# Shaping a minibinder for an amidohydrolase family protein

The target is an amidohydrolase family protein from Pseudomonadota, or possibly one domain of it.

Target sequence: GIRGIRFNLTRPGGAGAELIKPLAERVAGLGWHVQIHMTAEGILENLPKISGLPTDLVIDHMGRIPGDMGTAHAAYAAILGLIDAGNTWVKLSGVYHESTVGPPSYSDRAAVGAAFAQAAPERMLWGSDWPHPTASRGEVPMPDDAAMMDLFASWVPRQRDRKRILVDNPAALYGF

Starting binder sequence: GTFELTILSDDGEVSFFVDDNGEPVDGDVEVRVIESTEDDVTLLVIDKAGKETLFVLPRAASQ

All structures and outcomes here are computed predictions, not measurements, and real binding may differ.

## The binder's sixth strand and the target's helix

Binder Pro58, in the sixth strand, rests against Pro22, Leu23 and Arg26 of a target helix. Would Pro58Arg likely compromise the binder's hold on the target?

Yes, the predicted hold weakens, and the starting design remains the running best. The variant has no reliable placement on the target. A long, positive side chain may fit poorly where a compact ring lay, particularly beside the target's positive Arg26.

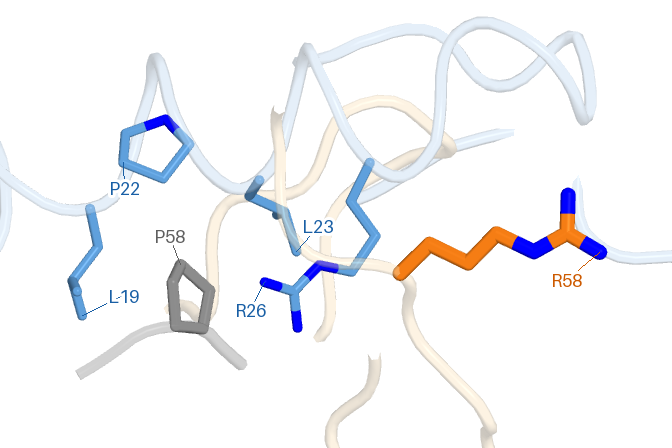
Pro58Arg is overlaid on the earlier design's pose, with the old side chain in gray, the new one in orange, and target Leu19, Pro22, Leu23 and Arg26 in blue. Each close-up shows one of several predicted models, with close polar atoms joined by dashes; the description keeps to bonds found in a majority of the models.

Next door, binder Leu57 makes no steady contact with the target. Is the Leu57Ile variant predicted to bind less well than the running best?

No, it is expected to bind about as well. Isoleucine only grazes target Leu23, so rearranging this hydrophobic side chain probably buries little extra surface. A tie leaves the running best unchanged.

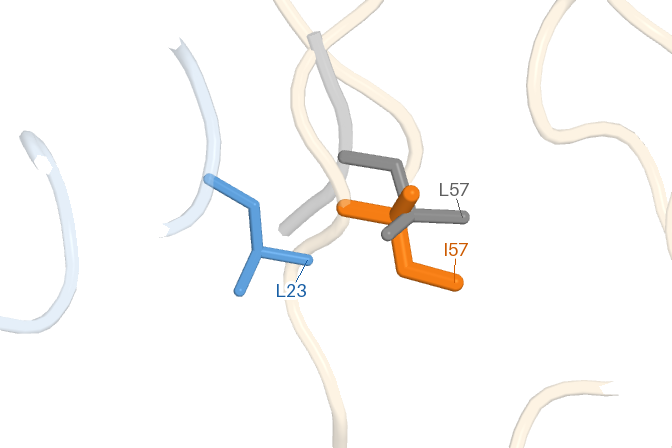
Leu57Ile is shown beside target Leu23.

## The paired strands and their neighboring loops

Binder Asp10, in a loop, forms a salt bridge with target Arg3 and hydrogen bonds with the backbone of target Gly1. Is Asp10Asn likely to make the binder stickier?

No, predicted binding is about the same. The neutral asparagine loses those bonds and merely brushes Gly1, while binder Leu57 gains contact with target Leu23. Either that gain compensates, or the loop's polar bonds contribute little.

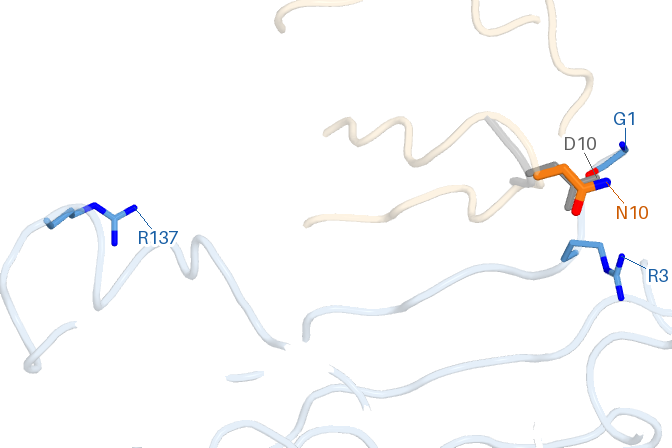
Asp10Asn appears with target Gly1, Arg3 and Arg137.

In the first strand, binder Thr6 lies against target Arg6, and their backbones are hydrogen bonded. Would Thr6Glu be expected to loosen the hold?

No, the modelled hold stays much the same. Glutamate keeps these contacts and adds a salt bridge to Arg6. Charged groups must shed some water to pair up, a cost that may cancel the attraction.

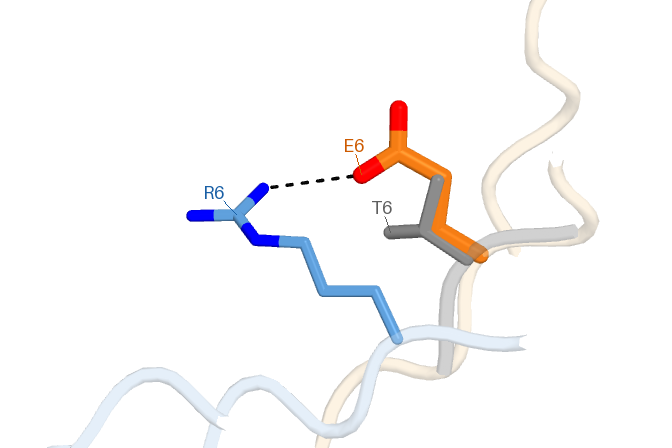
Thr6Glu is drawn next to target Arg6.

Binder Glu4 pairs its backbone with that of target Asn8 and makes a further hydrogen bond to the same residue. Is the Glu4Tyr variant predicted to bind less well than the running best?

Yes, its computed binding is weaker, so glutamate stays. No dependable bound arrangement emerges, which leaves the cause uncertain. A broad, rigid ring may be awkward at this polar site.

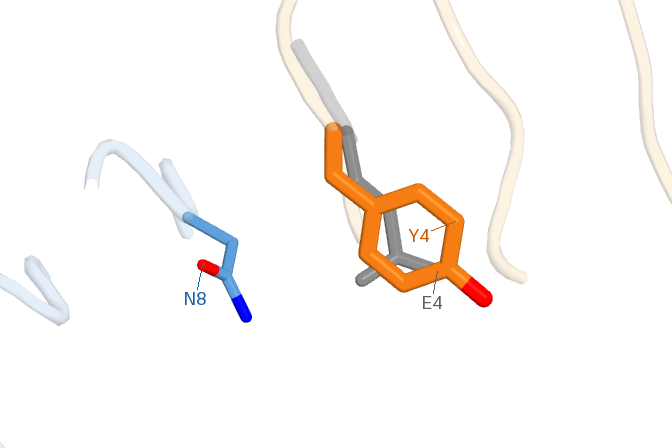
Glu4Tyr is shown with target Asn8.

Aspartate offers a shorter acid than glutamate in place of binder Thr6, the backbone partner of target Arg6. Is Thr6Asp likely to make the binder stickier?

No, the expected affinity hardly moves. Aspartate retains the original contacts, adding a salt bridge to Arg6 and a hydrogen bond to target Asn8. Both acids preserve the backbone pairing, which may matter more here than extra side-chain bonds.

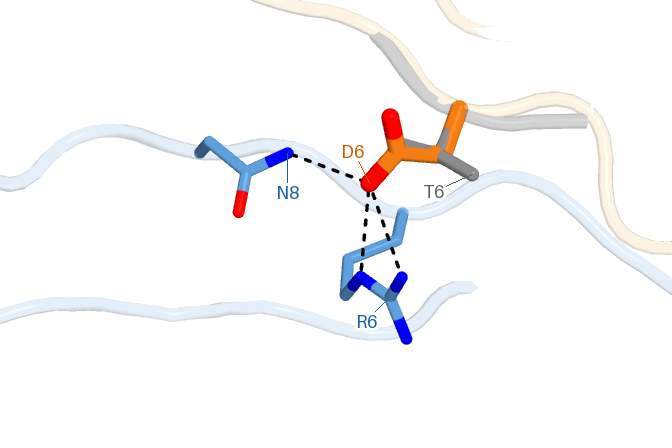
Thr6Asp appears alongside target Arg6 and Asn8.

Binder Leu8 makes backbone hydrogen bonds with target Arg3 and Gly4, and nestles against target Gly4, Arg6 and Gln35. Would Leu8Tyr likely compromise the hold?

Yes, a weaker hold is predicted, and leucine is retained. The variant cannot be placed with confidence. Since glycine has no side chain, Gly4 may leave a shallow hollow that takes leucine but cannot take tyrosine without disturbing the strand pairing.

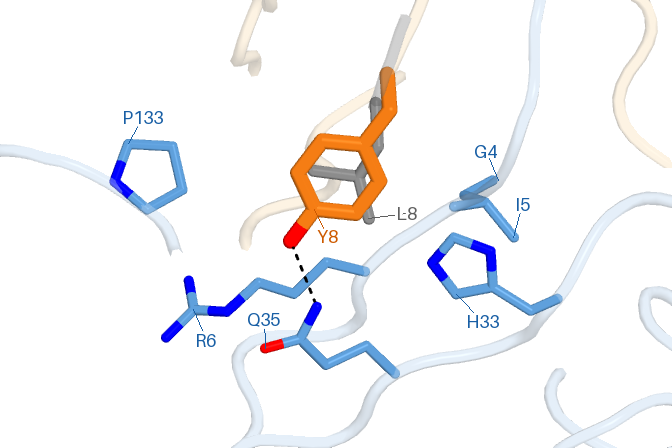
Leu8Tyr is shown among target Gly4, Ile5, Arg6, His33, Gln35 and Pro133.

Binder Leu5 sits against the hydrophobic Ile5 and Phe7 of the target's strand. Is the Leu5Arg variant expected to bind less well than the running best?

Yes, far less well in the prediction, and it is set aside. No convincing complex is found. Arginine would bring a charge onto side chains that cannot replace the water around it, a likely reason for so large a loss.

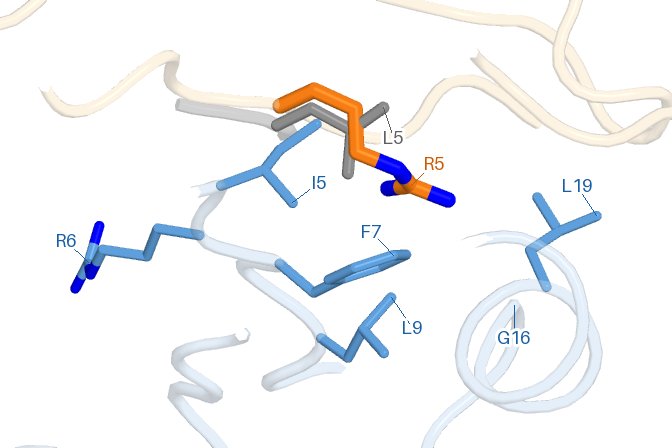
Leu5Arg is drawn with target Ile5, Arg6, Phe7, Leu9, Gly16 and Leu19.

Binder Asp20, in a loop, only skims target Ala15, Gly16 and Leu19. Is Asp20Phe likely to make the binder stickier?

No, modelled binding is essentially unchanged. The ring does settle against Ala15, but alanine offers little surface to cover. A large hydrophobic group probably needs a more enclosed site to pay off.

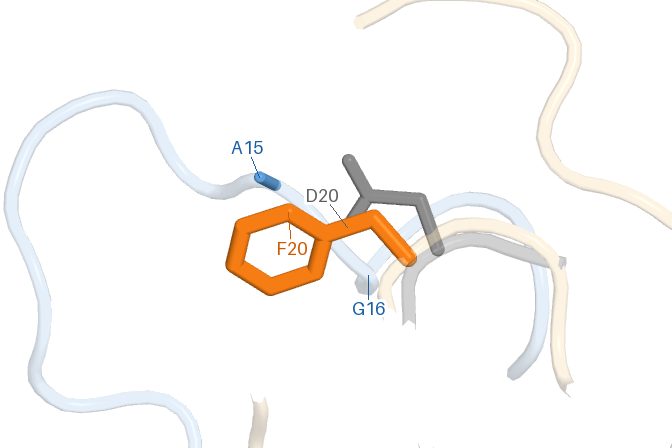
Asp20Phe appears near target Ala15 and Gly16.

Arginine would reverse the charge of binder Glu4, which hydrogen bonds with target Asn8. Would Glu4Arg likely weaken the hold?

No, the predicted hold is about the same. Arginine keeps the backbone bond and lies along Asn8, though the other hydrogen bond disappears. Neither that bond nor the negative charge seems essential, suggesting that tyrosine's difficulty here comes from its shape or rigidity.

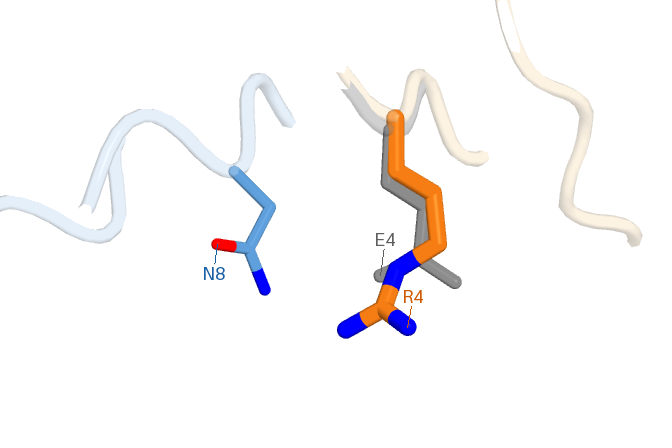
Glu4Arg is shown beside target Asn8.

## The hydrophobic surface between strand and helix

Binder Pro58 touches target Pro22, Leu23 and Arg26, and an acid here would be opposite in charge to that arginine. Is the Pro58Glu variant predicted to bind less well than the running best?

Yes, computed binding falls, so proline stays. The variant's position on the target is unresolved. With both charges faring worse, repulsion from Arg26 cannot be the whole explanation, and the loss of proline itself looks important.

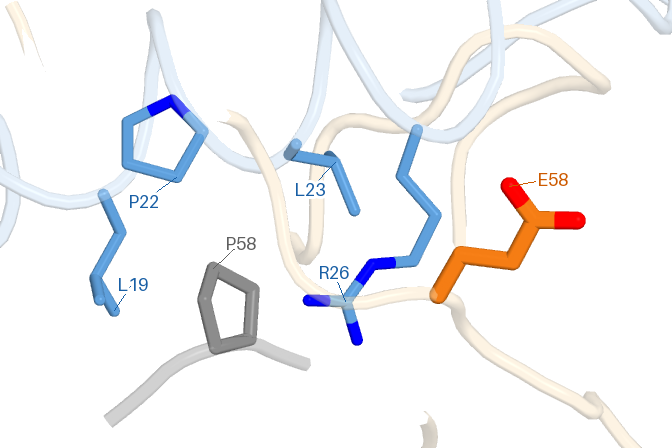
Pro58Glu is overlaid on the earlier design's pose, with target Leu19, Pro22, Leu23 and Arg26.

Binder Leu5 covers target Ile5 and Phe7, and lysine would offer them a flexible hydrocarbon chain with a charged tip. Is Leu5Lys likely to make the binder stickier?

No, it is predicted to be far less sticky and is not kept. As with arginine, there is no trustworthy binding geometry. The hydrocarbon portion apparently cannot make up for bringing a charge into this hydrophobic patch.

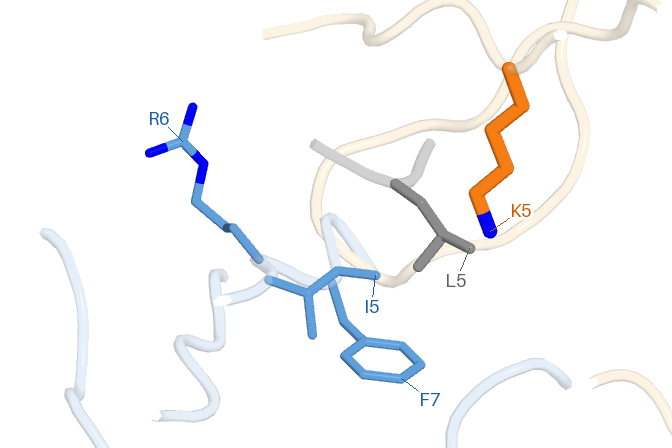
Leu5Lys is superimposed on the earlier design's pose, beside target Ile5, Arg6 and Phe7.

Binder Phe3, early in the first strand, contacts target Phe7, Leu9, Gly16 and Leu19. Would Phe3His likely compromise the hold?

Probably not, as the modelled hold is similar. Histidine keeps Leu9 and Gly16, gives up Phe7 and Leu19, and meets target Ala15, hydrogen bonding to its backbone. The new polar contact may offset the lost hydrophobic ones, but without a gain the binder keeps Phe3.

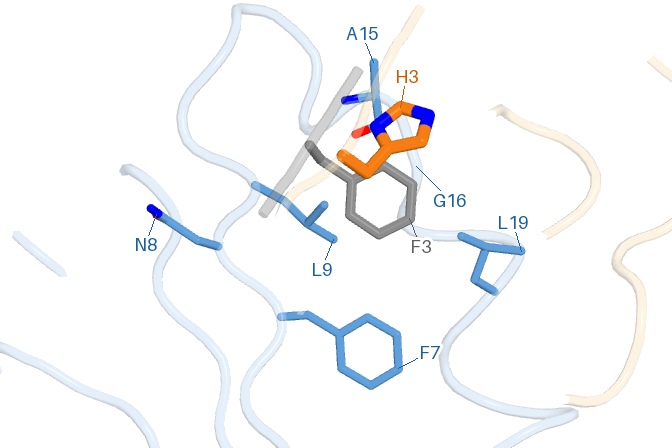
Phe3His is shown among target Phe7, Asn8, Leu9, Ala15, Gly16 and Leu19.

From the sixth strand, binder Phe55 reaches target Ile5, Leu23 and Trp32. Is the Phe55Asp variant expected to bind less well than the running best?

Yes, predicted binding is weaker, and the substitution is dropped. The variant has no well-defined place on the target. Aspartate removes a broad nonpolar surface and puts a charge among hydrophobic residues, and either change could account for the loss.

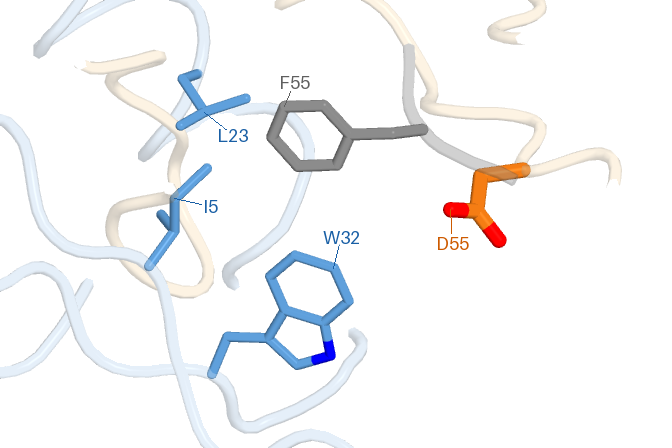
Phe55Asp is laid onto the earlier design's pose, with target Ile5, Leu23 and Trp32.

Glycine would add no charge, but would remove the ring that binder Pro58 sets against target Pro22, Leu23 and Arg26. Is Pro58Gly likely to make the binder stickier?

No, it is expected to be less sticky, and proline again stays. Glycine loses Pro22 and makes only glancing contact with Leu23 and Arg26. Together with the charged variants, this suggests that proline contributes through its compact fit, its restraint of the backbone, or both.

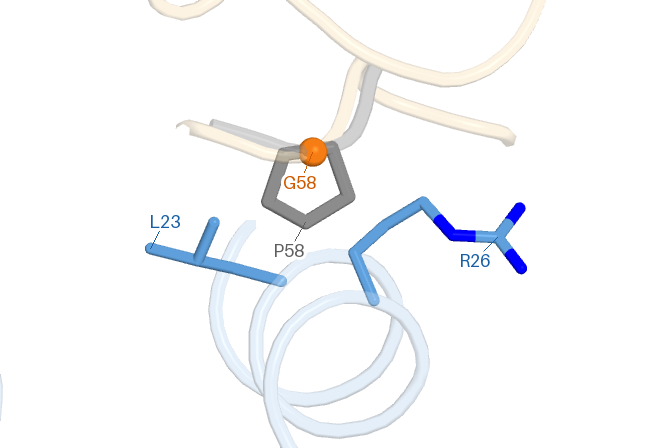
Pro58Gly is shown with target Leu23 and Arg26, the old binder laid onto the new pose.

In the loop beyond the sixth strand, binder Ala60 makes faint contact with target Leu19. Would Ala60Pro likely compromise the hold?

No, the predicted hold tightens, and this variant becomes the running best. Proline rests firmly against Leu19, and elsewhere binder Asp20 gains a hydrogen bond to the backbone of target Ala15. The ring probably helps by covering more of the leucine while stiffening the loop, so that less flexibility is given up on binding.

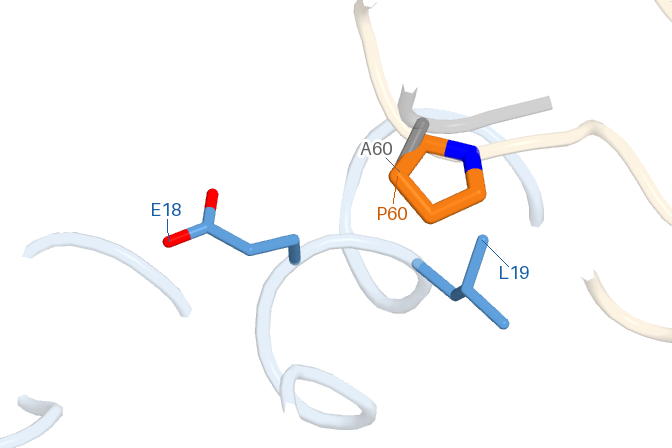
Ala60Pro appears beside target Glu18 and Leu19.

With Pro60 carried forward, binder Leu5 still lies against target Ile5 and Phe7. Is the Leu5Asp variant predicted to bind less well than the running best?

Yes, its computed binding is far weaker, and it is discarded. No reliable complex emerges. A short acid fares poorly, as the long bases do, which suggests that this patch resists charge of either sign.

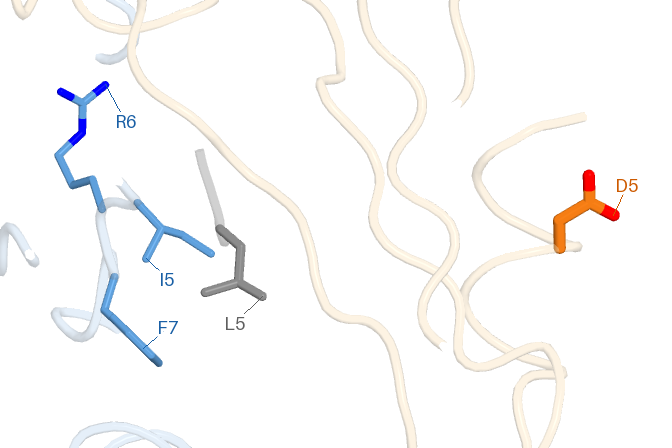
Leu5Asp is overlaid on the earlier design's pose, with target Ile5, Arg6 and Phe7.

Tyrosine would put a larger, uncharged ring where binder Leu5 meets target Ile5 and Phe7. Is Leu5Tyr likely to make the binder stickier?

Yes, it is predicted to be far stickier, and Tyr5 joins Pro60 in the running best. Tyrosine keeps Ile5 and Phe7 and also reaches target Leu23, spanning strand and helix. Filling this space without a charge plausibly explains the gain.

The surrounding contacts shift too. Binder Glu4, Thr53 and Pro58 gain close contact with target Asn8, Trp32 and Arg26, respectively. Binder Phe3 loses target Leu9 and Gly16, and binder Asp20 loses its bond to target Ala15, so the effect may partly reflect a reseating of the binder.

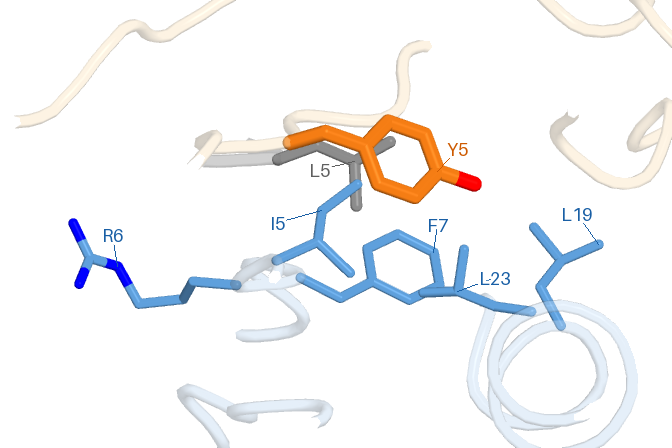
Leu5Tyr is drawn with target Ile5, Arg6, Phe7, Leu19 and Leu23.

In this running best, binder Phe55 leans on target Trp32. Would Phe55Leu likely compromise the hold?

No, the expected hold is about the same, so phenylalanine stays. Leucine maintains contact with Trp32, although binder Thr53 loses touch with that tryptophan and binder Val56 with target Arg26. Compared with aspartate in the earlier design, this suggests that hydrophobic character matters more here than an aromatic ring.

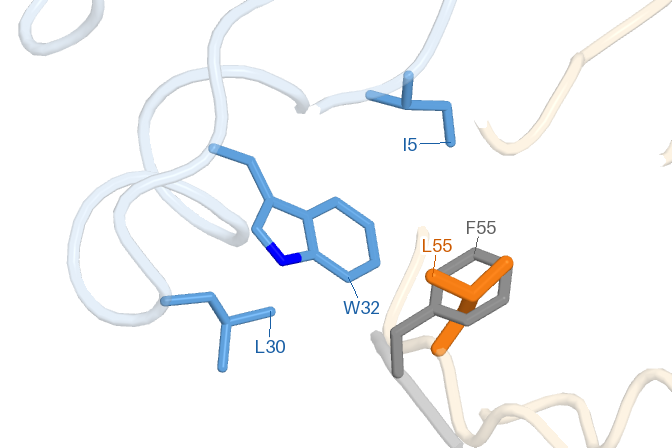
Phe55Leu is shown with target Ile5, Leu30 and Trp32.

## The interface as a whole

The best design overall carries Leu5Tyr and Ala60Pro. It is predicted to bind far better than the starting design, and its interface is modelled with confidence.

Final binder sequence: GTFEYTILSDDGEVSFFVDDNGEPVDGDVEVRVIESTEDDVTLLVIDKAGKETLFVLPRPASQ

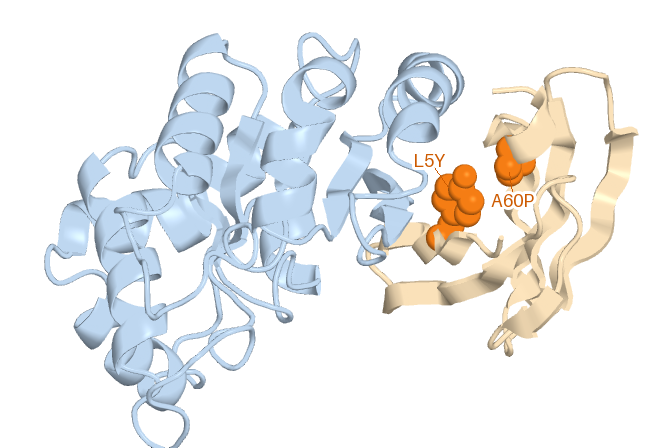
The final complex has the target in pale blue and the binder in pale orange, with the substituted side chains, Tyr5 and Pro60, as orange spheres.

The predictions favor a binder whose first strand pairs with the target's strand, using the backbones of binder positions 4, 6 and 8. Position 4 accepts a flexible side chain of either charge, and position 6 accepts threonine or an acid. Position 8 does better with leucine than with tyrosine.

Binder position 5 has the largest predicted effects. It calls for an uncharged, largely hydrophobic side chain, and tyrosine, which spans target Ile5, Phe7 and Leu23, is the best of those tried. Position 55 suits phenylalanine or leucine against target Trp32, while prolines at 58 and 60 are favored along the target's helix.

Extra salt bridges from binder position 6 and an aromatic ring at position 20 bring no predicted benefit. The changes to avoid, by these predictions, are a charge at position 5 above all, followed by aspartate at 55, tyrosine at 4 or 8, and the loss of proline at 58.